Researcher: A phenylalanine on one of the target's helices has several binder side chains gathered around it. The target is PTS sugar transporter subunit IIA from Coriobacteriales, possibly a single domain, and the binder is a nanobody.

Target sequence: MVGFVLTGHGEFAPGLASALDLFAGPQENFDVVPFDVRRAGEYPHLISGAIATMREHTDGVLVMCDLIGGTPYYQSMRASAMMPDVRVVAGANLPMVIETVFTRNANASATPDSLVTVALDAGKSGVESRLAS

Starting nanobody: QLQLQESGPGLVKPSETLSLTCTVSGGSVSERYVPWGWIRQPPGKGLEWIGHIFSTGNTYYEPSLENRVTISVDTSKNQFSLKLSSVTAADTAVYYCARNVLPGGFDHRGQGTLVTVSS

Modelled complex:
């Protein structure tokens, strides 16, 4: 089973996890690591510890972050640099989180690499605006 | 316009399985990220969320009912269903199917169908 780490500025990760809980209920191997800019010095240790602990209990890890240029992404990439079964994705939104969780739960053969593909597709295609019909 | 219509037996014997179908018209059960599901209202009580399903087959059930509930979706018929096993008199309620049904709310529901559990 692939494990998840959801991280981002402020209440980004807790907020998305709260919404996910309504749609899918409690999830195994799904950790939330907020980035608190007021305690930025602690974050590298927190995120690297969360990724390492998750990897110990799983077949691989997908890290989902808010922004590609942000501290959560940078530190997650650093923490996973020597870990081939850990992948990091940025630009997370609720469609990305829901779809990756659903795909993991439905497919025992899911890998971090296959879930990155799912995450990118869901995150992009889940952003829509429709005219009133 | 979107319409949801419940169908199924209104009377079920104790210990048997309650089985209902919801037929959706004017919309699609295949709509991405939309949970379809069931709520009920026992006599003299408030609405209770039973559970929901996405077109992918992913489900989430009220924990107290989880062992007795199965919700299924048939995208080819634009339908979804409820099976509640081992029923007792406590399962007597008006059952509603609903769109965007989550713990605590929904945006659209059917008219409801009374199911009575009785010998």
């Amino acid at each position: 089973m692939v494990g998840f780490v959801l991280t981002g500025h402020g209440e980004f990760a807790p907020g998305l996890a709260s919404a996910l809980d309504l749609f899918a209920g409690p999830q195994e191997n799904f950790d939330v690591v907020p980035f608190d800019v007021r305690r930025a010095g602690e974050y590298p240790h927190l995120i690297s510890g969360a990724i390492a602990t998750m990897r110990e209990h799983t077949d691989g890890v997908l890290v989902m972050c808010d922004l590609i240029g942000g501290t959560p992404y940078y530190q997650s990439m650093r923490a996973s640099a020597m870990m081939p079964d850990v992948r990091v994705v940025a630009g997370a939104n609720l469609p990305m989180v829901i779809e990756t969780v659903f795909t993991r739960n439905a497919n025992a053969s899911a890998t971090p690499d296959s879930l990155v593909t799912v995450a990118l597709d869901a995150g992009k295609s889940g952003v829509e605006s429709r005219l009133a019909s | 316009q979107l319409q949801l219509q419940e169908s199924g037996p209104g009377l079920v014997k104790p210990s048997e399985t309650l089985s209902l179908t919801c037929t959706v018209s004017g919309g699609s059960v295949s709509e991405r990220y939309v949970p379809w599901g069931w709520i009920r209202q026992p006599p003299g009580k408030g609405l209770e969320w039973i559970g929901h399903i996405f077109s992918t087959g992913n489900t989430y059930y009220e924990p107290s009912l989880e062992n007795r509930v199965t919700i299924s979706v048939d995208t080819s018929k634009n339908q979804f269903s409820l099976k509640l096993s081992s029923v007792t008199a406590a399962d007597t309620a008006v059952y509603y199917c609903a769109r965007n049904v989550l713990p605590g709310g929904f945006d659209h529901r059917g008219q409801g169908t009374l199911v009575t559990v009785s010998s």

Modeller: That is target Phe23, numbering each chain sequentially rather than by an antibody scheme. Binder Pro35, Phe54 and Leu102 rest against it, and binder His52 hydrogen-bonds to its backbone. All structures and binding effects here are computed, not measured.

Researcher: Rate p.Tyr60Phe, in the binder's CDR2, as positive, negative or null for affinity.

Modeller: Strongly negative, by prediction. Tyr60 lies against target Ala24, Gly25 and Pro26, whereas the variant has no reliable bound structure. Only a hydroxyl is removed, and those contacts don't explain why it matters so much.

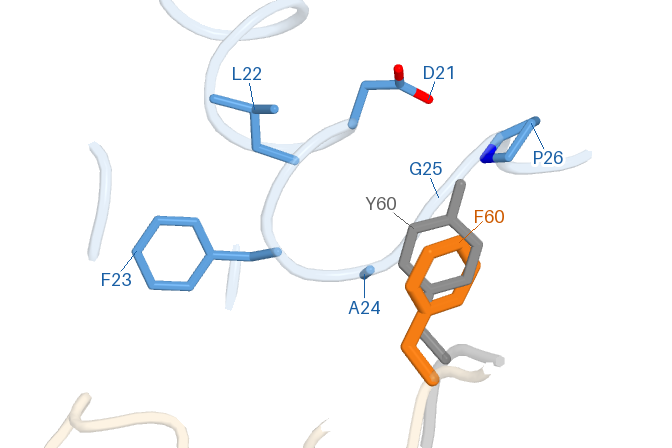
The p.Tyr60Phe substitution, with the old side chain gray, the new one orange and target Asp21 through Pro26 blue. These views use one predicted model apiece and draw its polar contacts as dashes; only those that persist from model to model count as bonds in the text.

Researcher: Estimate whether p.Phe54Leu, also in CDR2, improves, impairs or maintains binding.

Modeller: It likely improves predicted binding, and becomes the current lead. Phe54 touches target Phe23 and Phe102; the smaller, still hydrophobic leucine keeps the Phe102 contact. Binder Glu31 also gains a salt bridge to target Arg130, so less bulk may let the nanobody settle differently.

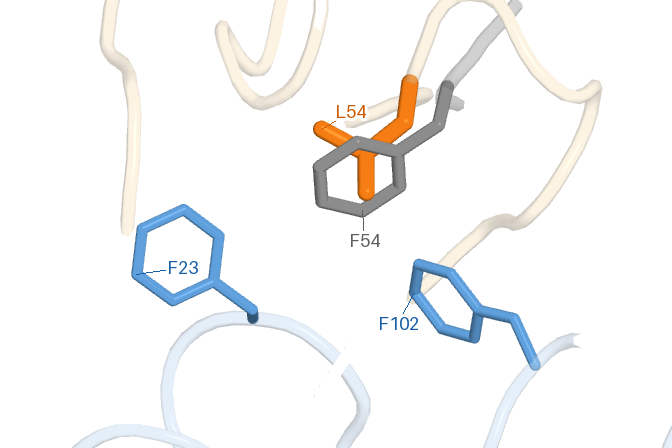
The p.Phe54Leu substitution beside target Phe23 and Phe102.

Researcher: Does binding get worse or better with p.Arg32Tyr in CDR1?

Modeller: Worse, in the prediction. Arg32 grazes target Glu99 and Ser125, while tyrosine brushes only Glu99. Binder Tyr33 gains a hydrogen bond to the backbone of target Pro95, but losing a positive charge near Glu99 may outweigh it.

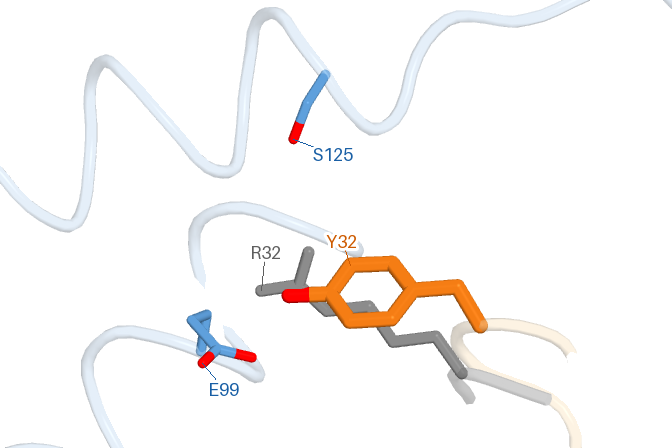
The p.Arg32Tyr substitution with target Glu99 and Ser125.

Researcher: How would you rate p.Tyr60Gly for affinity?

Modeller: The expected effect is sharply negative. Glycine removes the ring covering target Ala24 through Pro26 and probably loosens the binder's backbone. No trustworthy arrangement of the complex emerges.

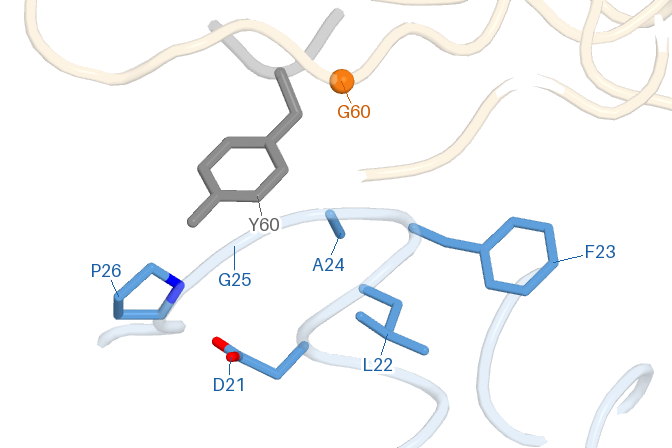
The p.Tyr60Gly substitution with target Asp21 through Pro26.

Researcher: What is your estimate for p.Asn58Asp in CDR2?

Modeller: It greatly impairs modelled binding. Asn58 sits against target Phe102, but the variant cannot be placed with confidence. Aspartate has nearly the same shape, suggesting that negative charge is unwelcome beside this aromatic ring.

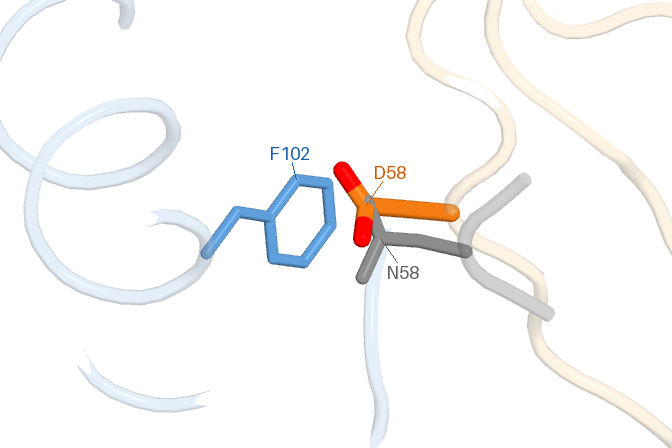
The p.Asn58Asp substitution beside target Phe102.

Researcher: Is binding worse or better with p.His52Tyr in CDR2?

Modeller: Far worse, as computed. His52 both leans on target Phe23 and hydrogen-bonds to its backbone. With tyrosine, the binding geometry is uncertain; the longer side chain probably cannot reproduce that bond.

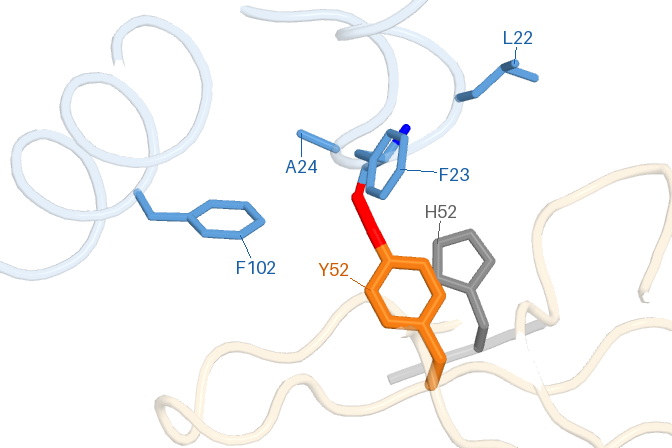
The p.His52Tyr substitution with target Leu22, Phe23, Ala24 and Phe102.

Researcher: Is p.Asn58Trp positive, negative or null?

Modeller: Positive for predicted affinity, so it joins p.Phe54Leu in the current lead. Tryptophan keeps asparagine's contact with target Phe102 and extends to Glu99. Binder Leu54 gives up its packing on Phe102, but the broad indole plausibly compensates by covering more of the helix.

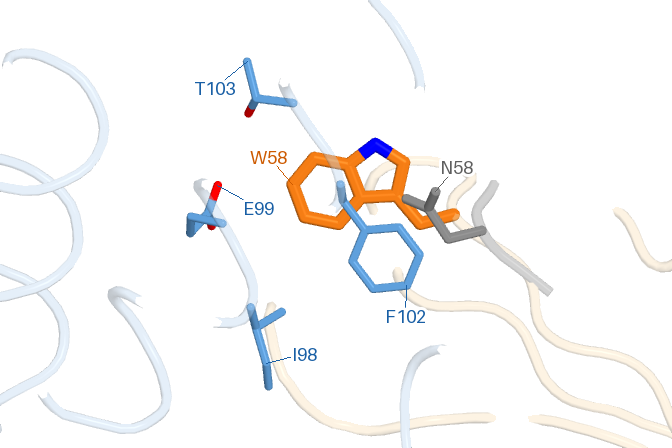
The p.Asn58Trp substitution with target Ile98, Glu99, Phe102 and Thr103.

Researcher: Does p.His52Val improve, impair or maintain binding?

Modeller: It is predicted to impair it severely. Valine's short, nonpolar side chain cannot supply histidine's hydrogen bond to target Phe23. That is a plausible cause, though the variant yields no dependable complex to inspect.

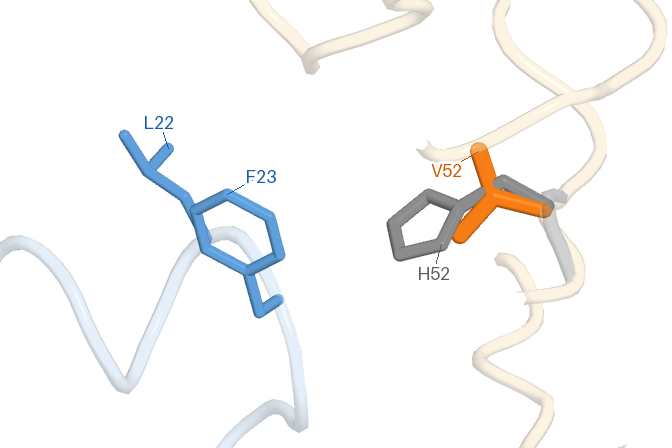
The p.His52Val variant laid onto the earlier design's pose, with target Leu22 and Phe23.

Researcher: Does p.Arg32Ser make binding worse or better?

Modeller: Worse is the prediction. In the current lead, Arg32 forms a salt bridge with target Glu99, whereas short, neutral serine makes no lasting contact. Binder Trp58 also trades Glu99 for target Thr103 and Ala106, which apparently doesn't repay the loss.

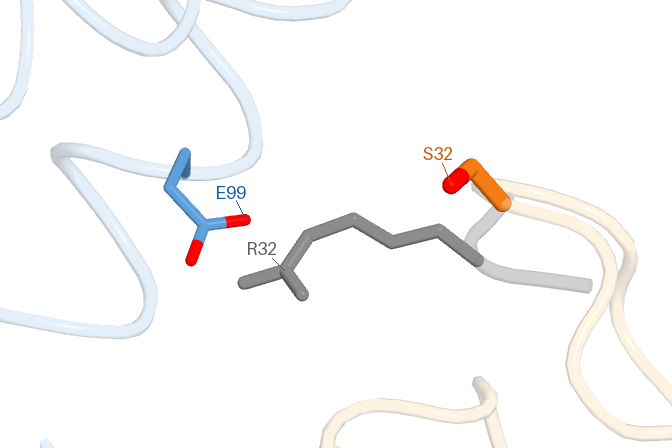
The p.Arg32Ser substitution beside target Glu99.

Researcher: Rate p.Leu54Val for affinity.

Modeller: Strongly negative, as modelled. Leu54 now only skims target Phe23, Ile98 and Phe102, and valine holds none of them consistently. It may be too short or awkwardly branched, although such light contacts hardly explain so large a drop.

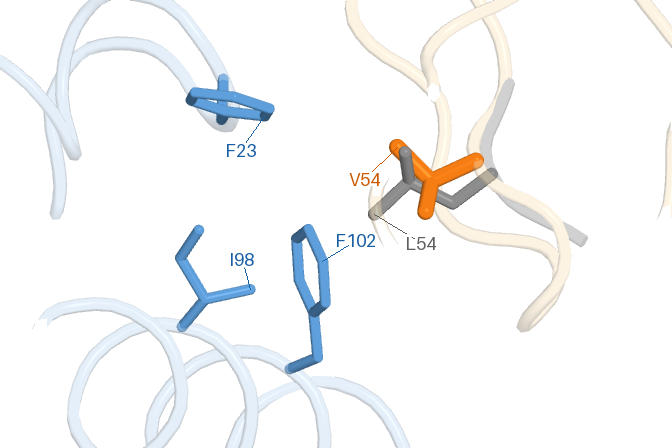
The p.Leu54Val substitution with target Phe23, Ile98 and Phe102.

Researcher: Estimate the effect of p.Tyr60Met.

Modeller: It heavily impairs predicted binding. Tyr60 now spans target Leu22 through Gly25, and methionine keeps all but Leu22. A flexible chain seems a poor replacement for a flat, hydroxyl-bearing ring, even with much of the contact retained.

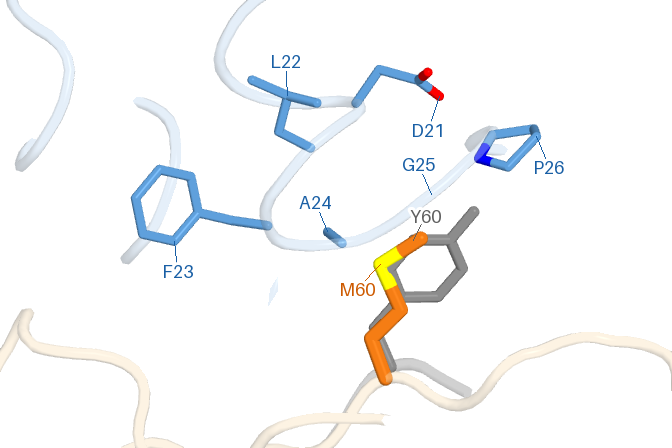
The p.Tyr60Met substitution with target Asp21 through Pro26.

Researcher: Is the p.Trp58Tyr variant worse or better?

Modeller: It is expected to bind worse than the current lead. Tyrosine still meets target Phe102 but loses tryptophan's contact with Glu99, suggesting that the breadth of the ring matters.

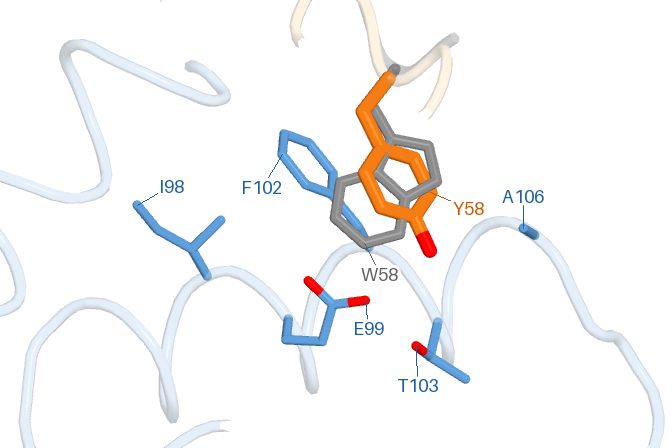
The p.Trp58Tyr substitution with target Glu99, Phe102 and their neighbours.

Researcher: Positive, negative or null for p.His52Phe?

Modeller: Very negative for computed affinity. Phenylalanine preserves the packing against target Phe23 but not the backbone hydrogen bond, and binder Trp58 loses contact with target Glu99. Together with the tyrosine and valine variants, this points to a need for histidine's precisely placed polar ring.

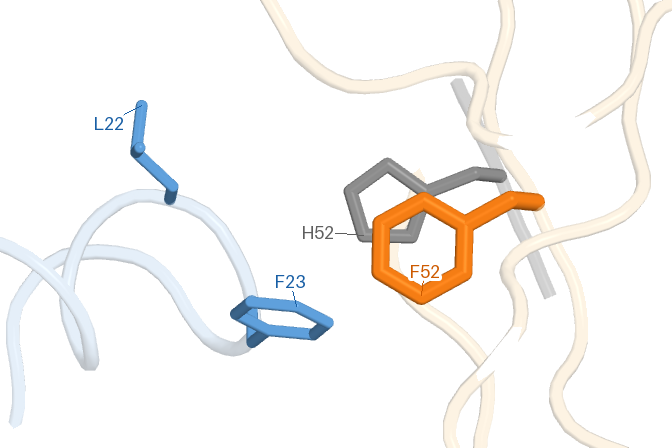
The p.His52Phe substitution beside target Leu22 and Phe23.

Researcher: Would p.Trp58Arg improve, impair or maintain binding?

Modeller: It would impair it greatly, according to the prediction. Arginine keeps the contact with target Phe102, forms a salt bridge to Glu99 and hydrogen-bonds to Thr103. However, binder Arg32 loses its salt bridge to Glu99, and binder Tyr33 its hydrogen bond to it. The newcomer may be competing for a carboxylate that already has partners.

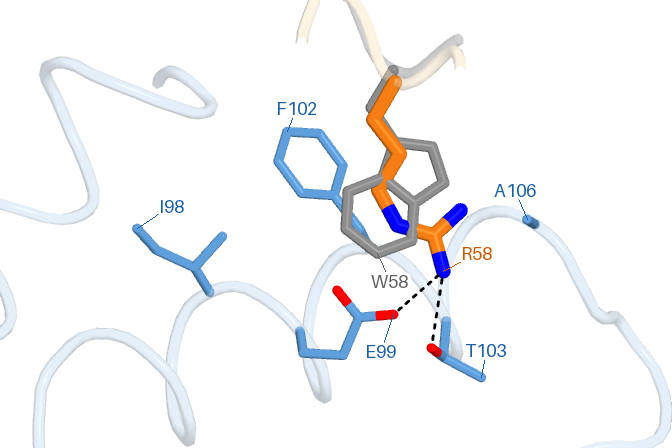
The p.Trp58Arg substitution with target Glu99, Phe102, Thr103 and their neighbours.

Researcher: Does binding get worse or better with p.Tyr60Ile?

Modeller: Much worse, as modelled. Of tyrosine's contacts with target Leu22 through Gly25, isoleucine retains only Ala24. Binder Leu54 gains packing on target Phe23 and Phe102, and binder Trp58 hydrogen-bonds to Ala24's backbone but leaves target Glu99. Binder Leu102 also loses target Leu22. The branched side chain seems to cover this stretch poorly and shift the wider interface.

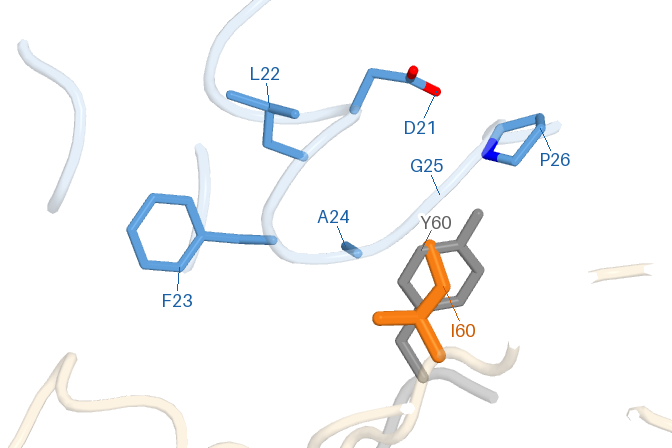
The p.Tyr60Ile substitution with target Asp21 through Pro26.

Researcher: How does p.Pro103Ala, in CDR3, rate?

Modeller: Negative for predicted affinity. Proline lightly brushes target Leu22, and alanine has no persistent contact. Proline's rigidity may also help hold the binder's loop in shape.

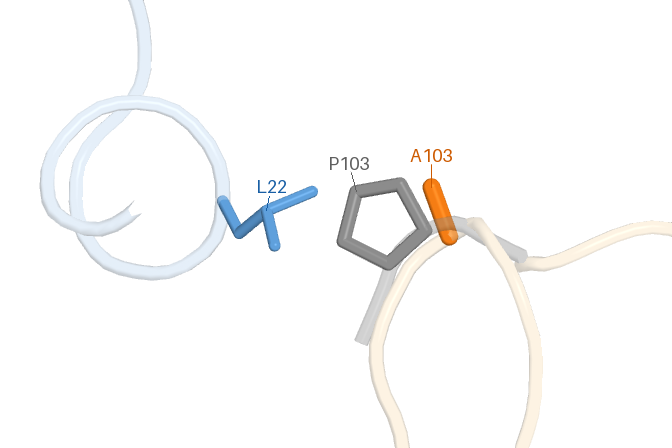
The p.Pro103Ala substitution beside target Leu22.

Researcher: Estimate what p.Tyr33Arg, in CDR1, does to binding.

Modeller: A large impairment is expected. Tyr33 rests on target Pro95 and Ile98 and hydrogen-bonds to Glu99, while the variant finds no convincing bound position. Charged, flexible arginine probably suits that partly hydrophobic patch less well than a ring does.

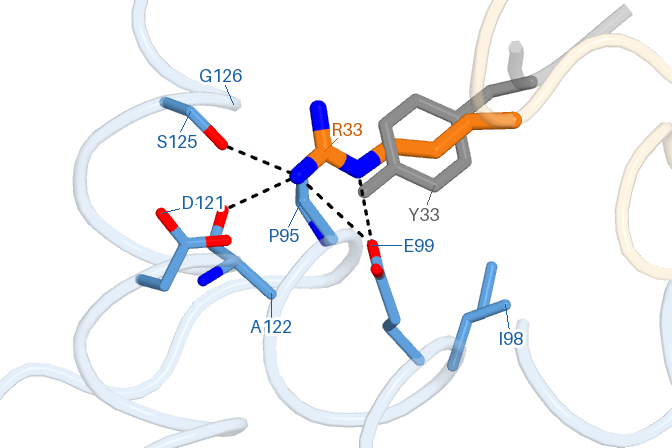
The p.Tyr33Arg substitution with target Pro95, Ile98, Glu99 and nearby residues.

Researcher: Is binding worse or better with p.Thr59Val in CDR2?

Modeller: Most likely neither: predicted binding is about the same, and the substitution isn't kept. Both similarly shaped side chains only graze target Phe102, so threonine's hydroxyl appears to contribute little.

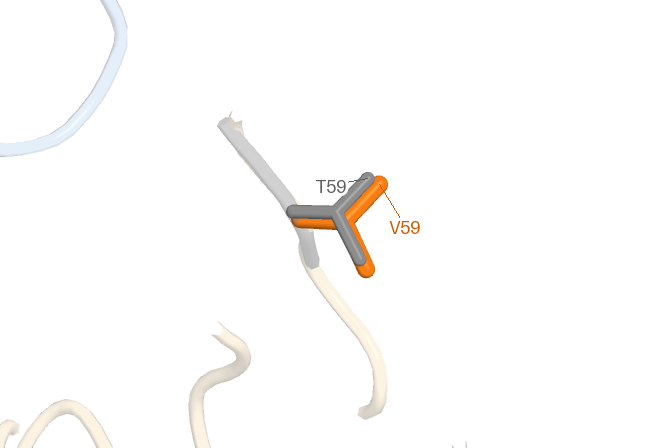
The p.Thr59Val substitution, with no target residue close enough to draw.

Researcher: Which design is best overall?

Modeller: The one carrying p.Phe54Leu and p.Asn58Trp. It is predicted to bind far better than the starting nanobody, with moderate confidence in its modelled interface.

Final sequence: QLQLQESGPGLVKPSETLSLTCTVSGGSVSERYVPWGWIRQPPGKGLEWIGHILSTGWTYYEPSLENRVTISVDTSKNQFSLKLSSVTAADTAVYYCARNVLPGGFDHRGQGTLVTVSS

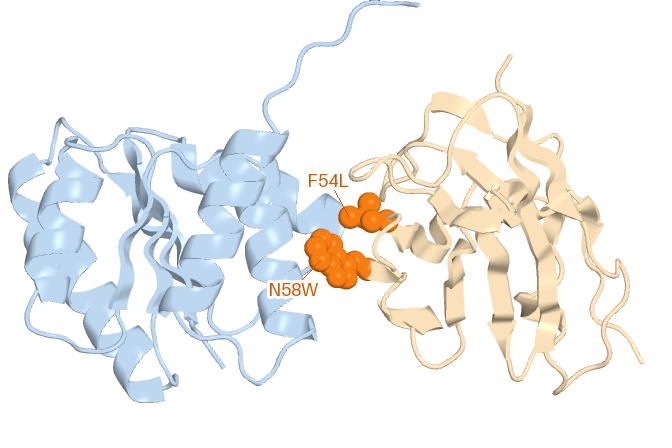
The final complex, with the target pale blue, the binder pale orange and the substituted Leu54 and Trp58 side chains as orange spheres.

Researcher: What does this target want from a binder?

Modeller: The predictions favor hydrophobic coverage with well-placed polar groups. Around target Phe23, that means binder His52 for the backbone hydrogen bond and Tyr60, hydroxyl included, along target Leu22 through Gly25. Binder Pro35 and Leu102 add packing, though no variant tests them.

Along target Pro95 to Phe102, they favor binder Tyr33 and a broad, uncharged Trp58. Binder Arg32 pairs with target Glu99, and the untested binder Glu31 with target Arg130. Leucine is preferred at binder position 54, and proline at 103.

They disfavor replacing binder His52 or Tyr60, shortening Leu54 to valine, removing Arg32's charge, or placing arginine at 33 or either charge at 58. New contacts are best weighed against those they displace.